# Mutations in a minibinder against a DUF2237 protein

The target was a bacterial DUF2237 domain-containing protein.

Target sequence: MELCMQLNVIGEPLEPCCLDPVTGWMRNGFCDMYEDDVGMHHVCVQVSAEFLEFSKENGNDLTTANEHFPGLKPGDKWCLCTARWMQAFNQDMAPKIFIKSTSIEVLNYIPLPILQQMACDV

Starting binder sequence: QLSKEEKRKIVKELLKEELGIAVVIMTEEEADKFAEKAAKKLKKKGIDFDKDTIKEIIKEIKKNMH

A model of the two together, with the target as the first chain:
């Protein structure tokens, strides 16, 4: 397991989210924080067919590949924009998250109990 | 005058300052209003940065948000 210098939402070293497809703002496999990342791509999720359809219907098509984005299939993991996770959660469509791979920066927006409710790794 | 990169940096800073993470789900109508306000604010600082150019930069910034 590679370690990142940043912390996850439970105060432990941030774990990688996914290397295939490779994710993260810097495409390093981690949902780590960068000052230039306005979208705050910090929530490590596992997408489902239902979530992918929801996201597409709500203006964030995650299924179509382009030169900067690989396109996702059900079961894939991804560093999702924090606001997009919140949007889905508010409509009971939030995907499961990996607590150990989700940046501590998310706690500025989402309480830990809510993240734990949707966790699939703890 | 301002380079494309300097313009992009200015818009990113204004988005972070005014909206934070809400920029991700900002509608086109909200972007239009934001761009209008930003253009006026920048003009008061002596920076001539038109609304339509600001809107296009916002669109570019949001294109890579997933």
């Amino acid at each position: 397991m590679e370690l990142c210098m940043q912390l996850n939402v439970i105060g432990e070293p941030l774990e990688p989210c996914c290397l295939d497809p490779v994710t993260g703002w810097m495409r390093n496999g981690f949902c780590d924080m960068y000052e230039d990342d306005v979208g705050m791509h910090h929530v490590c999720v596992q997408v489902s067919a239902e979530f992918l359809e929801f996201s597409k219907e709500n203006g964030n098509d995650l299924t179509t590949a382009n030169e900067h984005f690989p396109g996702l299939k059900p079961g894939d993991k991804w560093c999702l924009c924090t606001a997009r996770w919140m949007q889905a959660f508010n409509q009971d469509m939030a995907p499961k998250i990996f607590i150990k791979s989700t940046s501590i920066e998310v706690l500025n927006y989402i309480p830990l109990p809510i993240l734990q409710q949707m966790a699939c790794d703890v | 005058q301002l380079s494309k990169e300097e313009k992009r940096k200015i818009v990113k800073e204004l988005l972070k300052e005014e909206l934070g993470i809400a920029v991700v789900i900002m509608t086109e109508e909200e972007a239009d209003k934001f761009a209008e306000k930003a253009a006026k604010k920048l003009k008061k600082k002596g920076i001539d940065f038109d609304k339509d150019t600001i809107k296009e930069i916002i669109k570019e910034i949001k294109k890579n948000m997933h």

All structures and binding outcomes described here were computed rather than measured.

1. Introducing I to N at position 21 decreased the binder's predicted affinity. In the starting design, I21 on the binder's second helix lay against target T82, A83 and Y109. With asparagine there, the binder could not be placed reliably on the target, perhaps because a small polar amide could not reproduce isoleucine's hydrophobic fit. The starting design remained the running best.

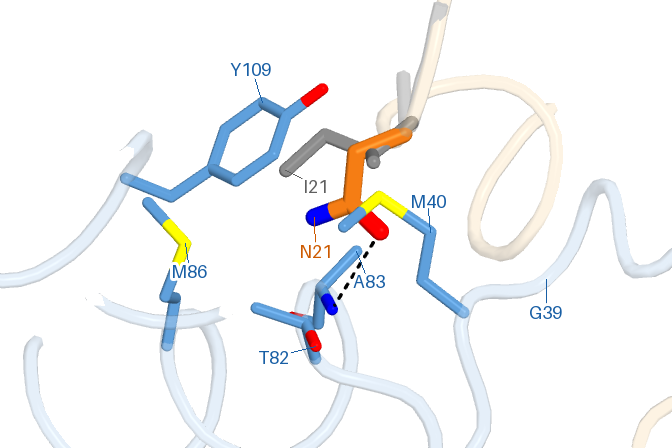
I to N at binder position 21 near target T82, A83 and Y109, with the old side chain gray, the new one orange and target residues blue. In every panel, a dashed line is a polar contact in that particular model; the description keeps to bonds found in a majority of the models.

2. Put simply, K to R at position 63 was predicted to leave the binder sticking about as tightly as before. Neither side chain, on the fourth helix, made a lasting contact with the target, so exchanging one positive charge for another probably had little to act on. The mutation was not kept.

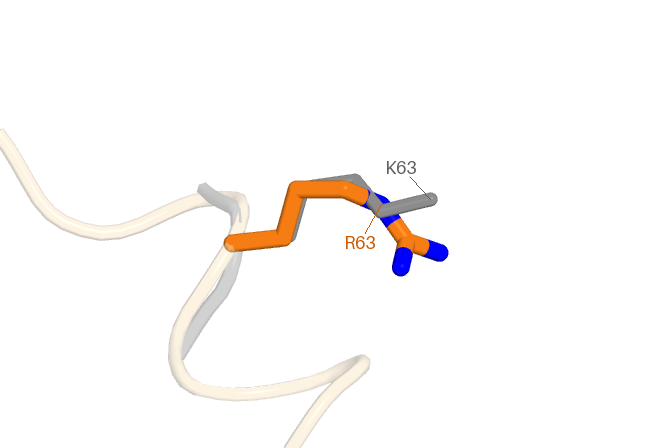
K to R at binder position 63, with no target residue near enough to draw.

3. Following N to Y at position 64 and H to P at position 66, predicted affinity rose above that of the running best. Binder N64 had only grazed target W25, H41 and H68, whereas tyrosine settled against W25 and H68, plausible partners for an aromatic ring. The backbones of binder Y64 and M65 gained hydrogen bonds to target H41. At the binder's terminus, proline retained histidine's contacts with target H41 and F69 but lost N60 and L62. Both mutations were carried forward, their separate contributions unresolved.

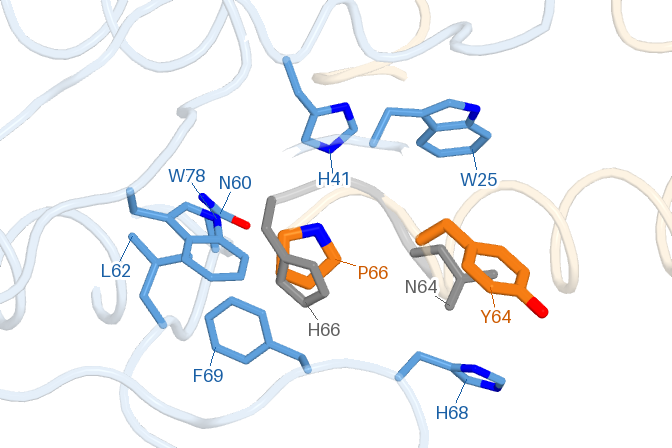
N to Y at binder position 64 and H to P at position 66, with target W25, H41, H68 and F69.

4. Edited by V to H at position 23 and K to R at position 63, the binder was expected to bind more strongly. On the second helix, histidine preserved valine's packing against target V38 and added a hydrogen bond to its backbone, which valine's side chain cannot offer. Binder R63 lost the contact K63 had by then made with target H68. Elsewhere, binder I25 reached target A83, while binder K16 and V24 let go of target E35 and R84, respectively. The new hydrogen bond may have helped, but its effect was not isolated. Both mutations were kept.

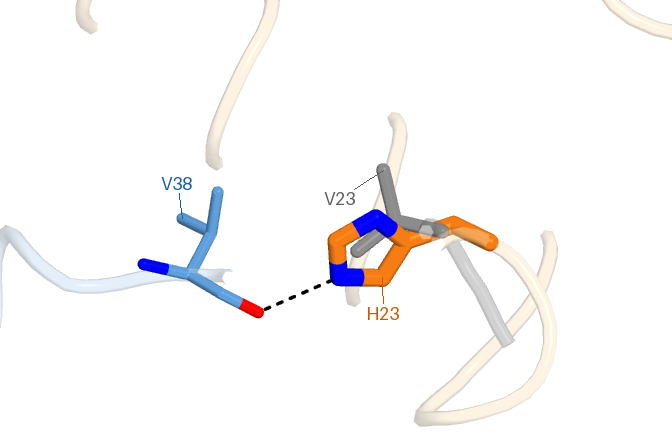
V to H at binder position 23, beside target V38.

5. As for I to Q at position 21 with P to K at position 66, the prediction was much looser binding. Glutamine still touched target M40 and Y109 and hydrogen-bonded to the V38 backbone, but abandoned T82 and A83. Lysine added contact with target L62 and a hydrogen bond to the D61 backbone. The new polar contacts may not have repaid the lost packing, although either mutation could have been responsible. Neither was kept.

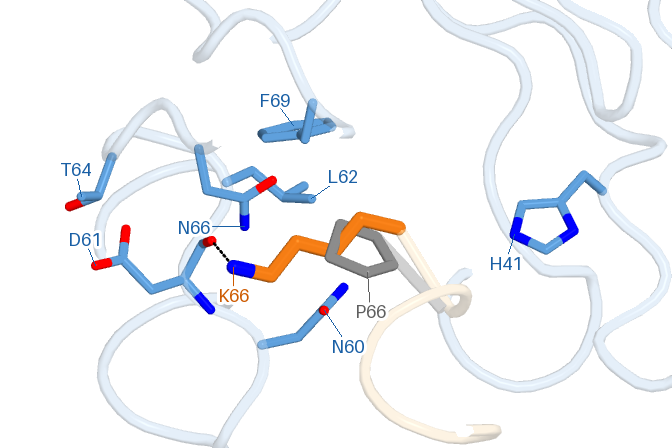
P to K at binder position 66, with target H41, D61, L62 and F69.

6. Carrying H to A at position 23 and Y to F at position 64, the binder was predicted to be weaker than the running best. Alanine scarcely reached target V38 and lost the hydrogen bond to its backbone, while phenylalanine preserved tyrosine's contacts with target W25, H68 and H41. The visible loss was thus mainly around binder position 23, though the pairing left the cause uncertain. Both mutations were dropped.

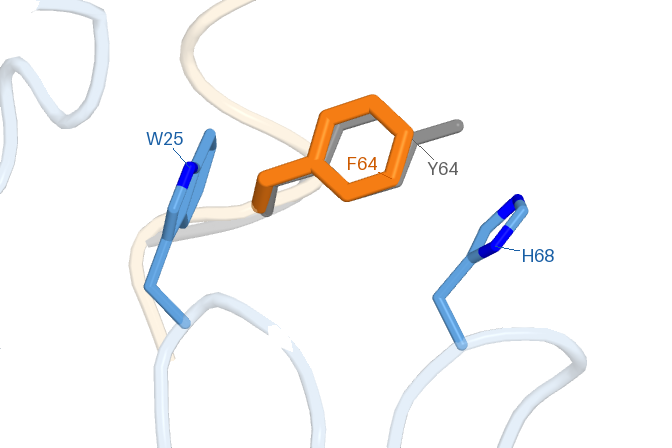
Y to F at binder position 64, with target W25 and H68.

7. Introducing I to N at position 21, this time into the running best from variant 4, greatly decreased predicted affinity. Isoleucine had been nestled among target M40, T82, A83 and Y109, and with asparagine there was again no dependable bound arrangement. The gains elsewhere apparently could not replace this hydrophobic anchor, and isoleucine stayed.

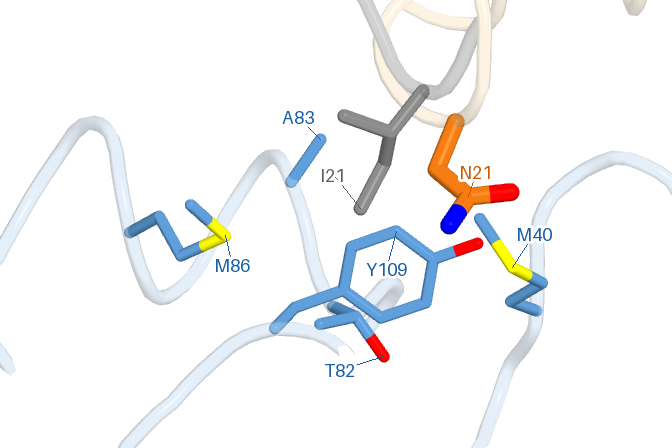
I to N at binder position 21, laid onto the earlier design's pose near target M40, T82, A83 and Y109.

8. In short, H to F at position 23 and M to F at position 65 made the modelled binder stick less tightly. Binder F23 lay against target V38 and G39, but its ring could not supply histidine's hydrogen bond. In the terminal loop, F65 exchanged methionine's contacts with target V38 and G39 for packing against G24, W25, R27, H41 and W78. Meanwhile, binder V24 lost target G39 and A83, though it regained R84. The added aromatic bulk may have disturbed the second helix's seating. Neither mutation was retained.

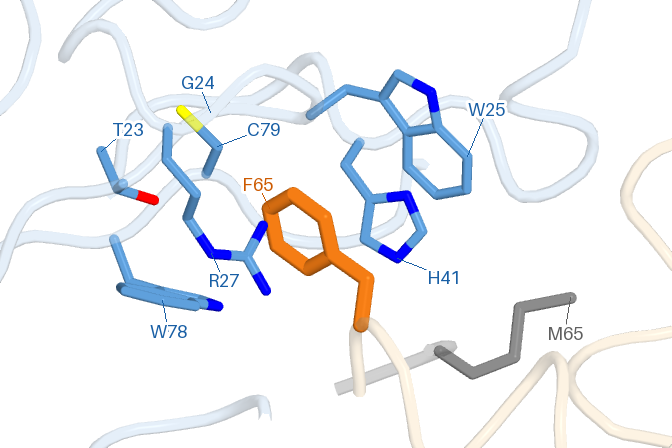
M to F at binder position 65, with target G24, W25, R27, H41 and W78.

9. After K to E at position 16 and H to N at position 23, computed affinity fell far below that of the running best. Binder K16, on the first helix, and H23 had both leaned on target V38, and the variant yielded no trustworthy complex. Placing a negative charge near target E35 and D36 could have caused repulsion, but that could not be separated from the loss of histidine. Both were discarded.

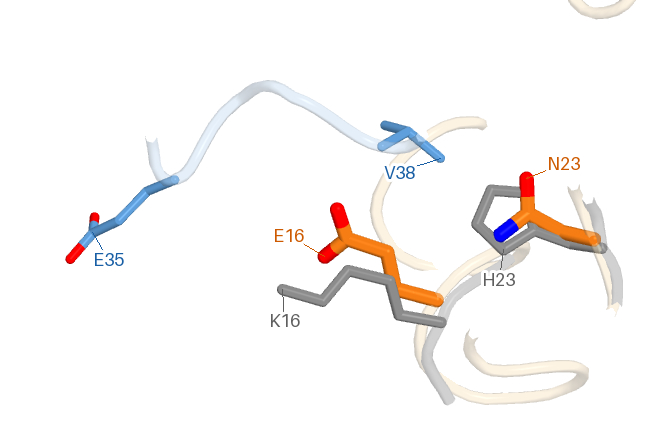
K to E at binder position 16 and H to N at position 23, with target E35 and V38.

10. With K to R at position 12, the binder was expected to bind less strongly. This first-helix lysine had touched target V38 and hydrogen-bonded to the D36 backbone; arginine kept only the V38 contact. Since the charge was unchanged, the geometry of lysine's compact amino group probably mattered. Lysine stayed.

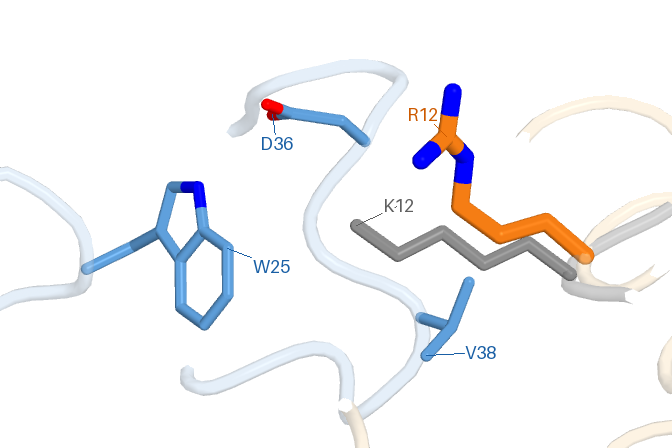
K to R at binder position 12, with target W25, D36 and V38.

11. For K to S at position 16 with I to Q at position 61, predicted binding was far looser. The short serine no longer reached target V38, although glutamine on the fourth helix now rested against that residue, which isoleucine had only brushed. Binder K12 also switched its hydrogen bond from the backbone of target D36 to that of E35. Lysine's long aliphatic stem may have been useful cover for target V38, or glutamine may have unsettled the binder's own packing. The running best stood.

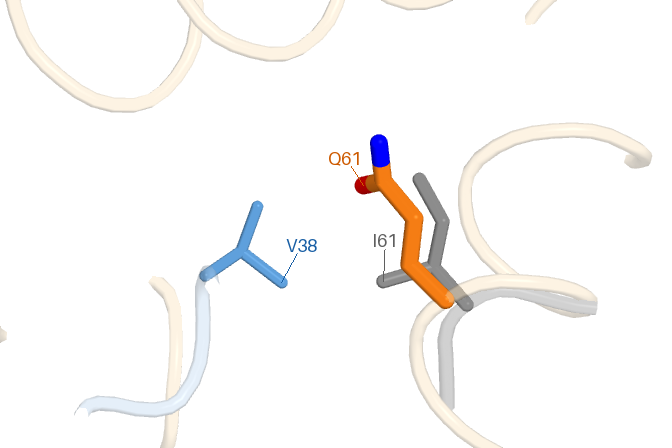
I to Q at binder position 61, beside target V38.

12. Carrying A to L at position 31, the binder was predicted to be stronger than the running best. Neither residue, on the third helix, consistently touched the target, so direct contacts did not explain the gain. Leucine may have altered the binder's internal packing, since the interface shifted elsewhere. Binder K16 recovered its hydrogen bond to the target E35 backbone, binder V24 regained target R84, and the binder R63 backbone bonded to target N66. Binder Y64 lost its backbone bond to target H41, and binder M65 left target V38 and G39. The mutation was carried forward.

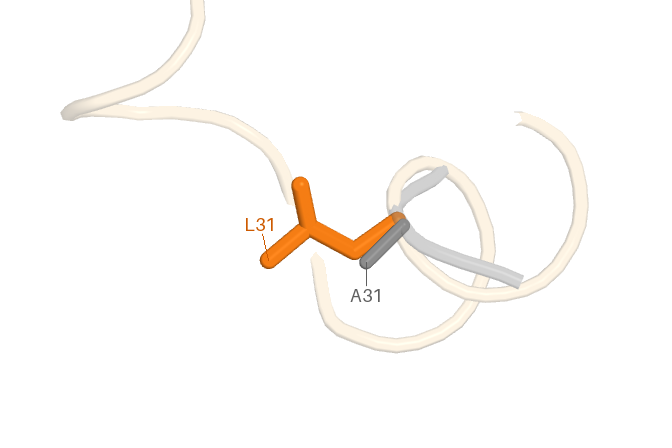
A to L at binder position 31, with no target residue near enough to draw.

13. Introducing L to Q at position 15 and I to L at position 21 sharply decreased predicted affinity. Binder L15 had only skimmed target V38, whereas binder I21 had covered target M40, T82, A83 and Y109. The variant could not be positioned with confidence. Leucine's different branching may have fitted that patch poorly, or glutamine may have weakened the packing of the first helix. Neither was kept.

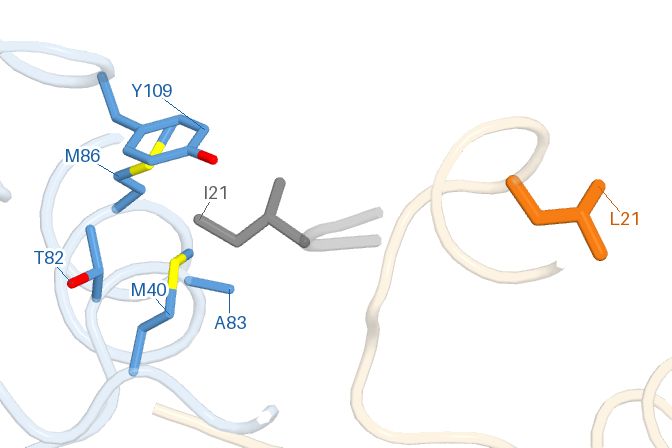
I to L at binder position 21, laid onto the earlier design's pose near target M40, T82, A83 and Y109.

14. Put plainly, K to H at position 12 and P to R at position 66 made the modelled binder stick far less tightly. Binder K12 had by now formed a salt bridge with target D36 as well as the hydrogen bond to its backbone; the shorter, mostly neutral histidine lost both. Binder K16 also lost target E35 and V38. Arginine added contacts with target D61 and L62, apparently too little to offset the loosened first helix, though the effects were not separated. Both mutations were dropped.

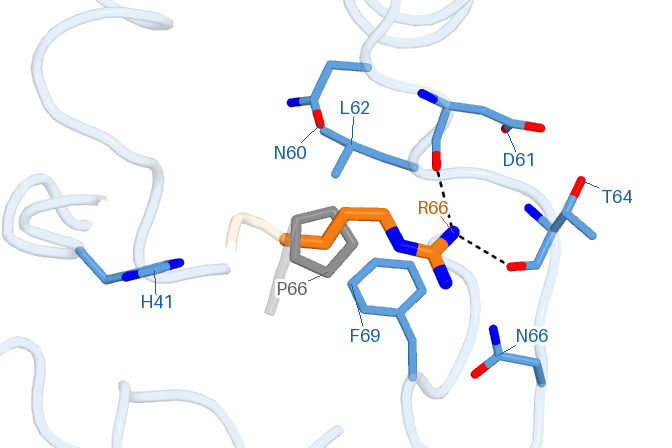
P to R at binder position 66, with target D61, L62 and F69.

15. Following V to K at position 24 and R to I at position 63, computed affinity dropped steeply from the running best. Binder V24 had fitted against target G39, C81, A83 and R84, while binder R63 had bonded to target N66 through its own backbone. No convincing complex emerged. A long, positive lysine would plausibly be unwelcome in a close-fitting site beside target R84, but the isoleucine could also have contributed. Neither was retained.

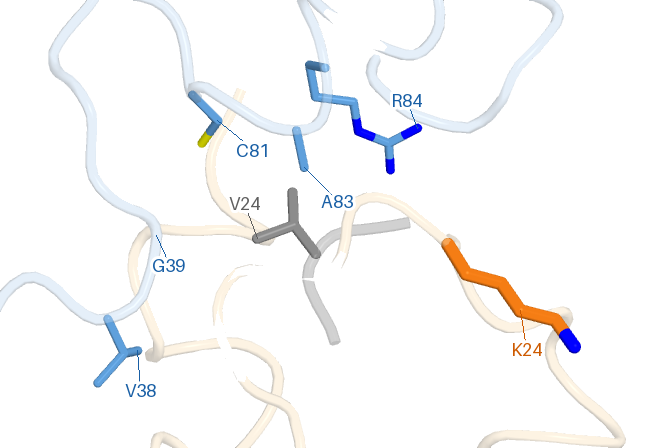
V to K at binder position 24, laid onto the earlier design's pose near target G39, C81, A83 and R84.

16. Edited by Y to E at position 64 and M to L at position 65, the binder was expected to bind much less strongly. Glutamate still touched target W25 but lost tyrosine's contact with H68 and its hydrogen bonds with W25 and R27. Binder M65 had by now occupied a pocket formed by target G24, W25, R27, H41, W78 and C79, and leucine failed to reach G24, W78 and C79. Losing the aromatic ring, methionine's flexible reach or both probably explained the result. The running best was unchanged.

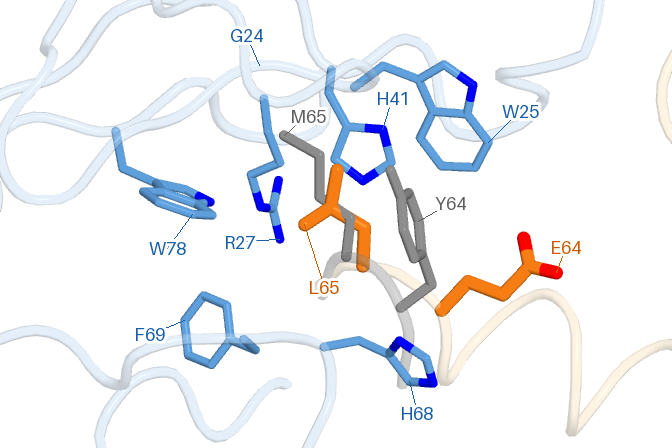
Y to E at binder position 64 and M to L at position 65, with target W25, R27, H41, H68 and W78.

17. As for Y to F at position 64 alone, predicted binding was about the same as for the running best. Phenylalanine lost the hydrogen bond to the target W25 backbone but preserved the packing against W25 and H68 and the backbone bond to target R27. The ring therefore seemed to matter more than the hydroxyl. This also pointed toward the loss of binder H23 as the problem in variant 6, although the background differed. Tyrosine was retained.

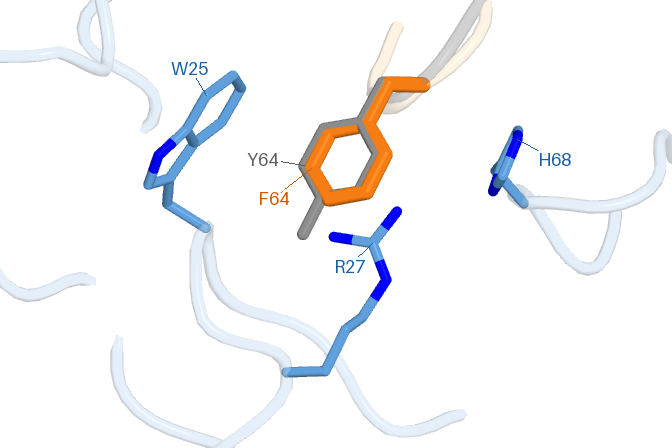
Y to F at binder position 64, with target W25, R27 and H68.

The best design overall was variant 12, which had a confidently modelled interface and was predicted to bind far better than the starting design. It carried V to H at position 23, A to L at position 31, K to R at position 63, N to Y at position 64 and H to P at position 66.

Final binder sequence: QLSKEEKRKIVKELLKEELGIAHVIMTEEELDKFAEKAAKKLKKKGIDFDKDTIKEIIKEIKRYMP

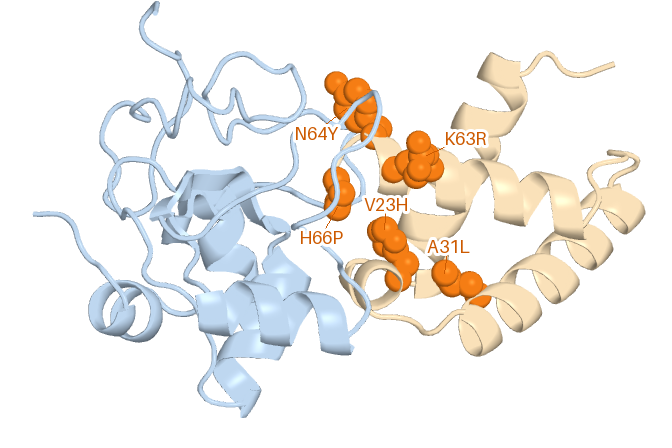
The whole final complex, with the target pale blue, the binder pale orange and side chains that differ from the start as orange spheres.

The predictions favored a binder that combined closely fitted hydrophobic side chains with hydrogen bonds to the target's loop backbone. On the second helix, this meant isoleucine at position 21 against target M40, T82, A83 and Y109, a compact valine at 24 against target G39, C81, A83 and R84, and histidine at 23 to both cover and hydrogen-bond to target V38. On the first helix, lysines at 12 and 16 suited target E35, D36 and V38. Near the terminus, the models favored an aromatic ring at 64 against target W25 and H68, methionine at 65 reaching toward target W78 and C79, and proline at 66 beside target F69. Leucine at binder position 31 helped from outside the interface.

The clearest things to avoid, each predicted to weaken binding on its own, were asparagine at binder position 21 and arginine at 12. Paired mutations also argued, less certainly, against glutamate or serine at 16, lysine at 24, glutamate at 64, and giving up established contacts in exchange for new ones at the binder's tip.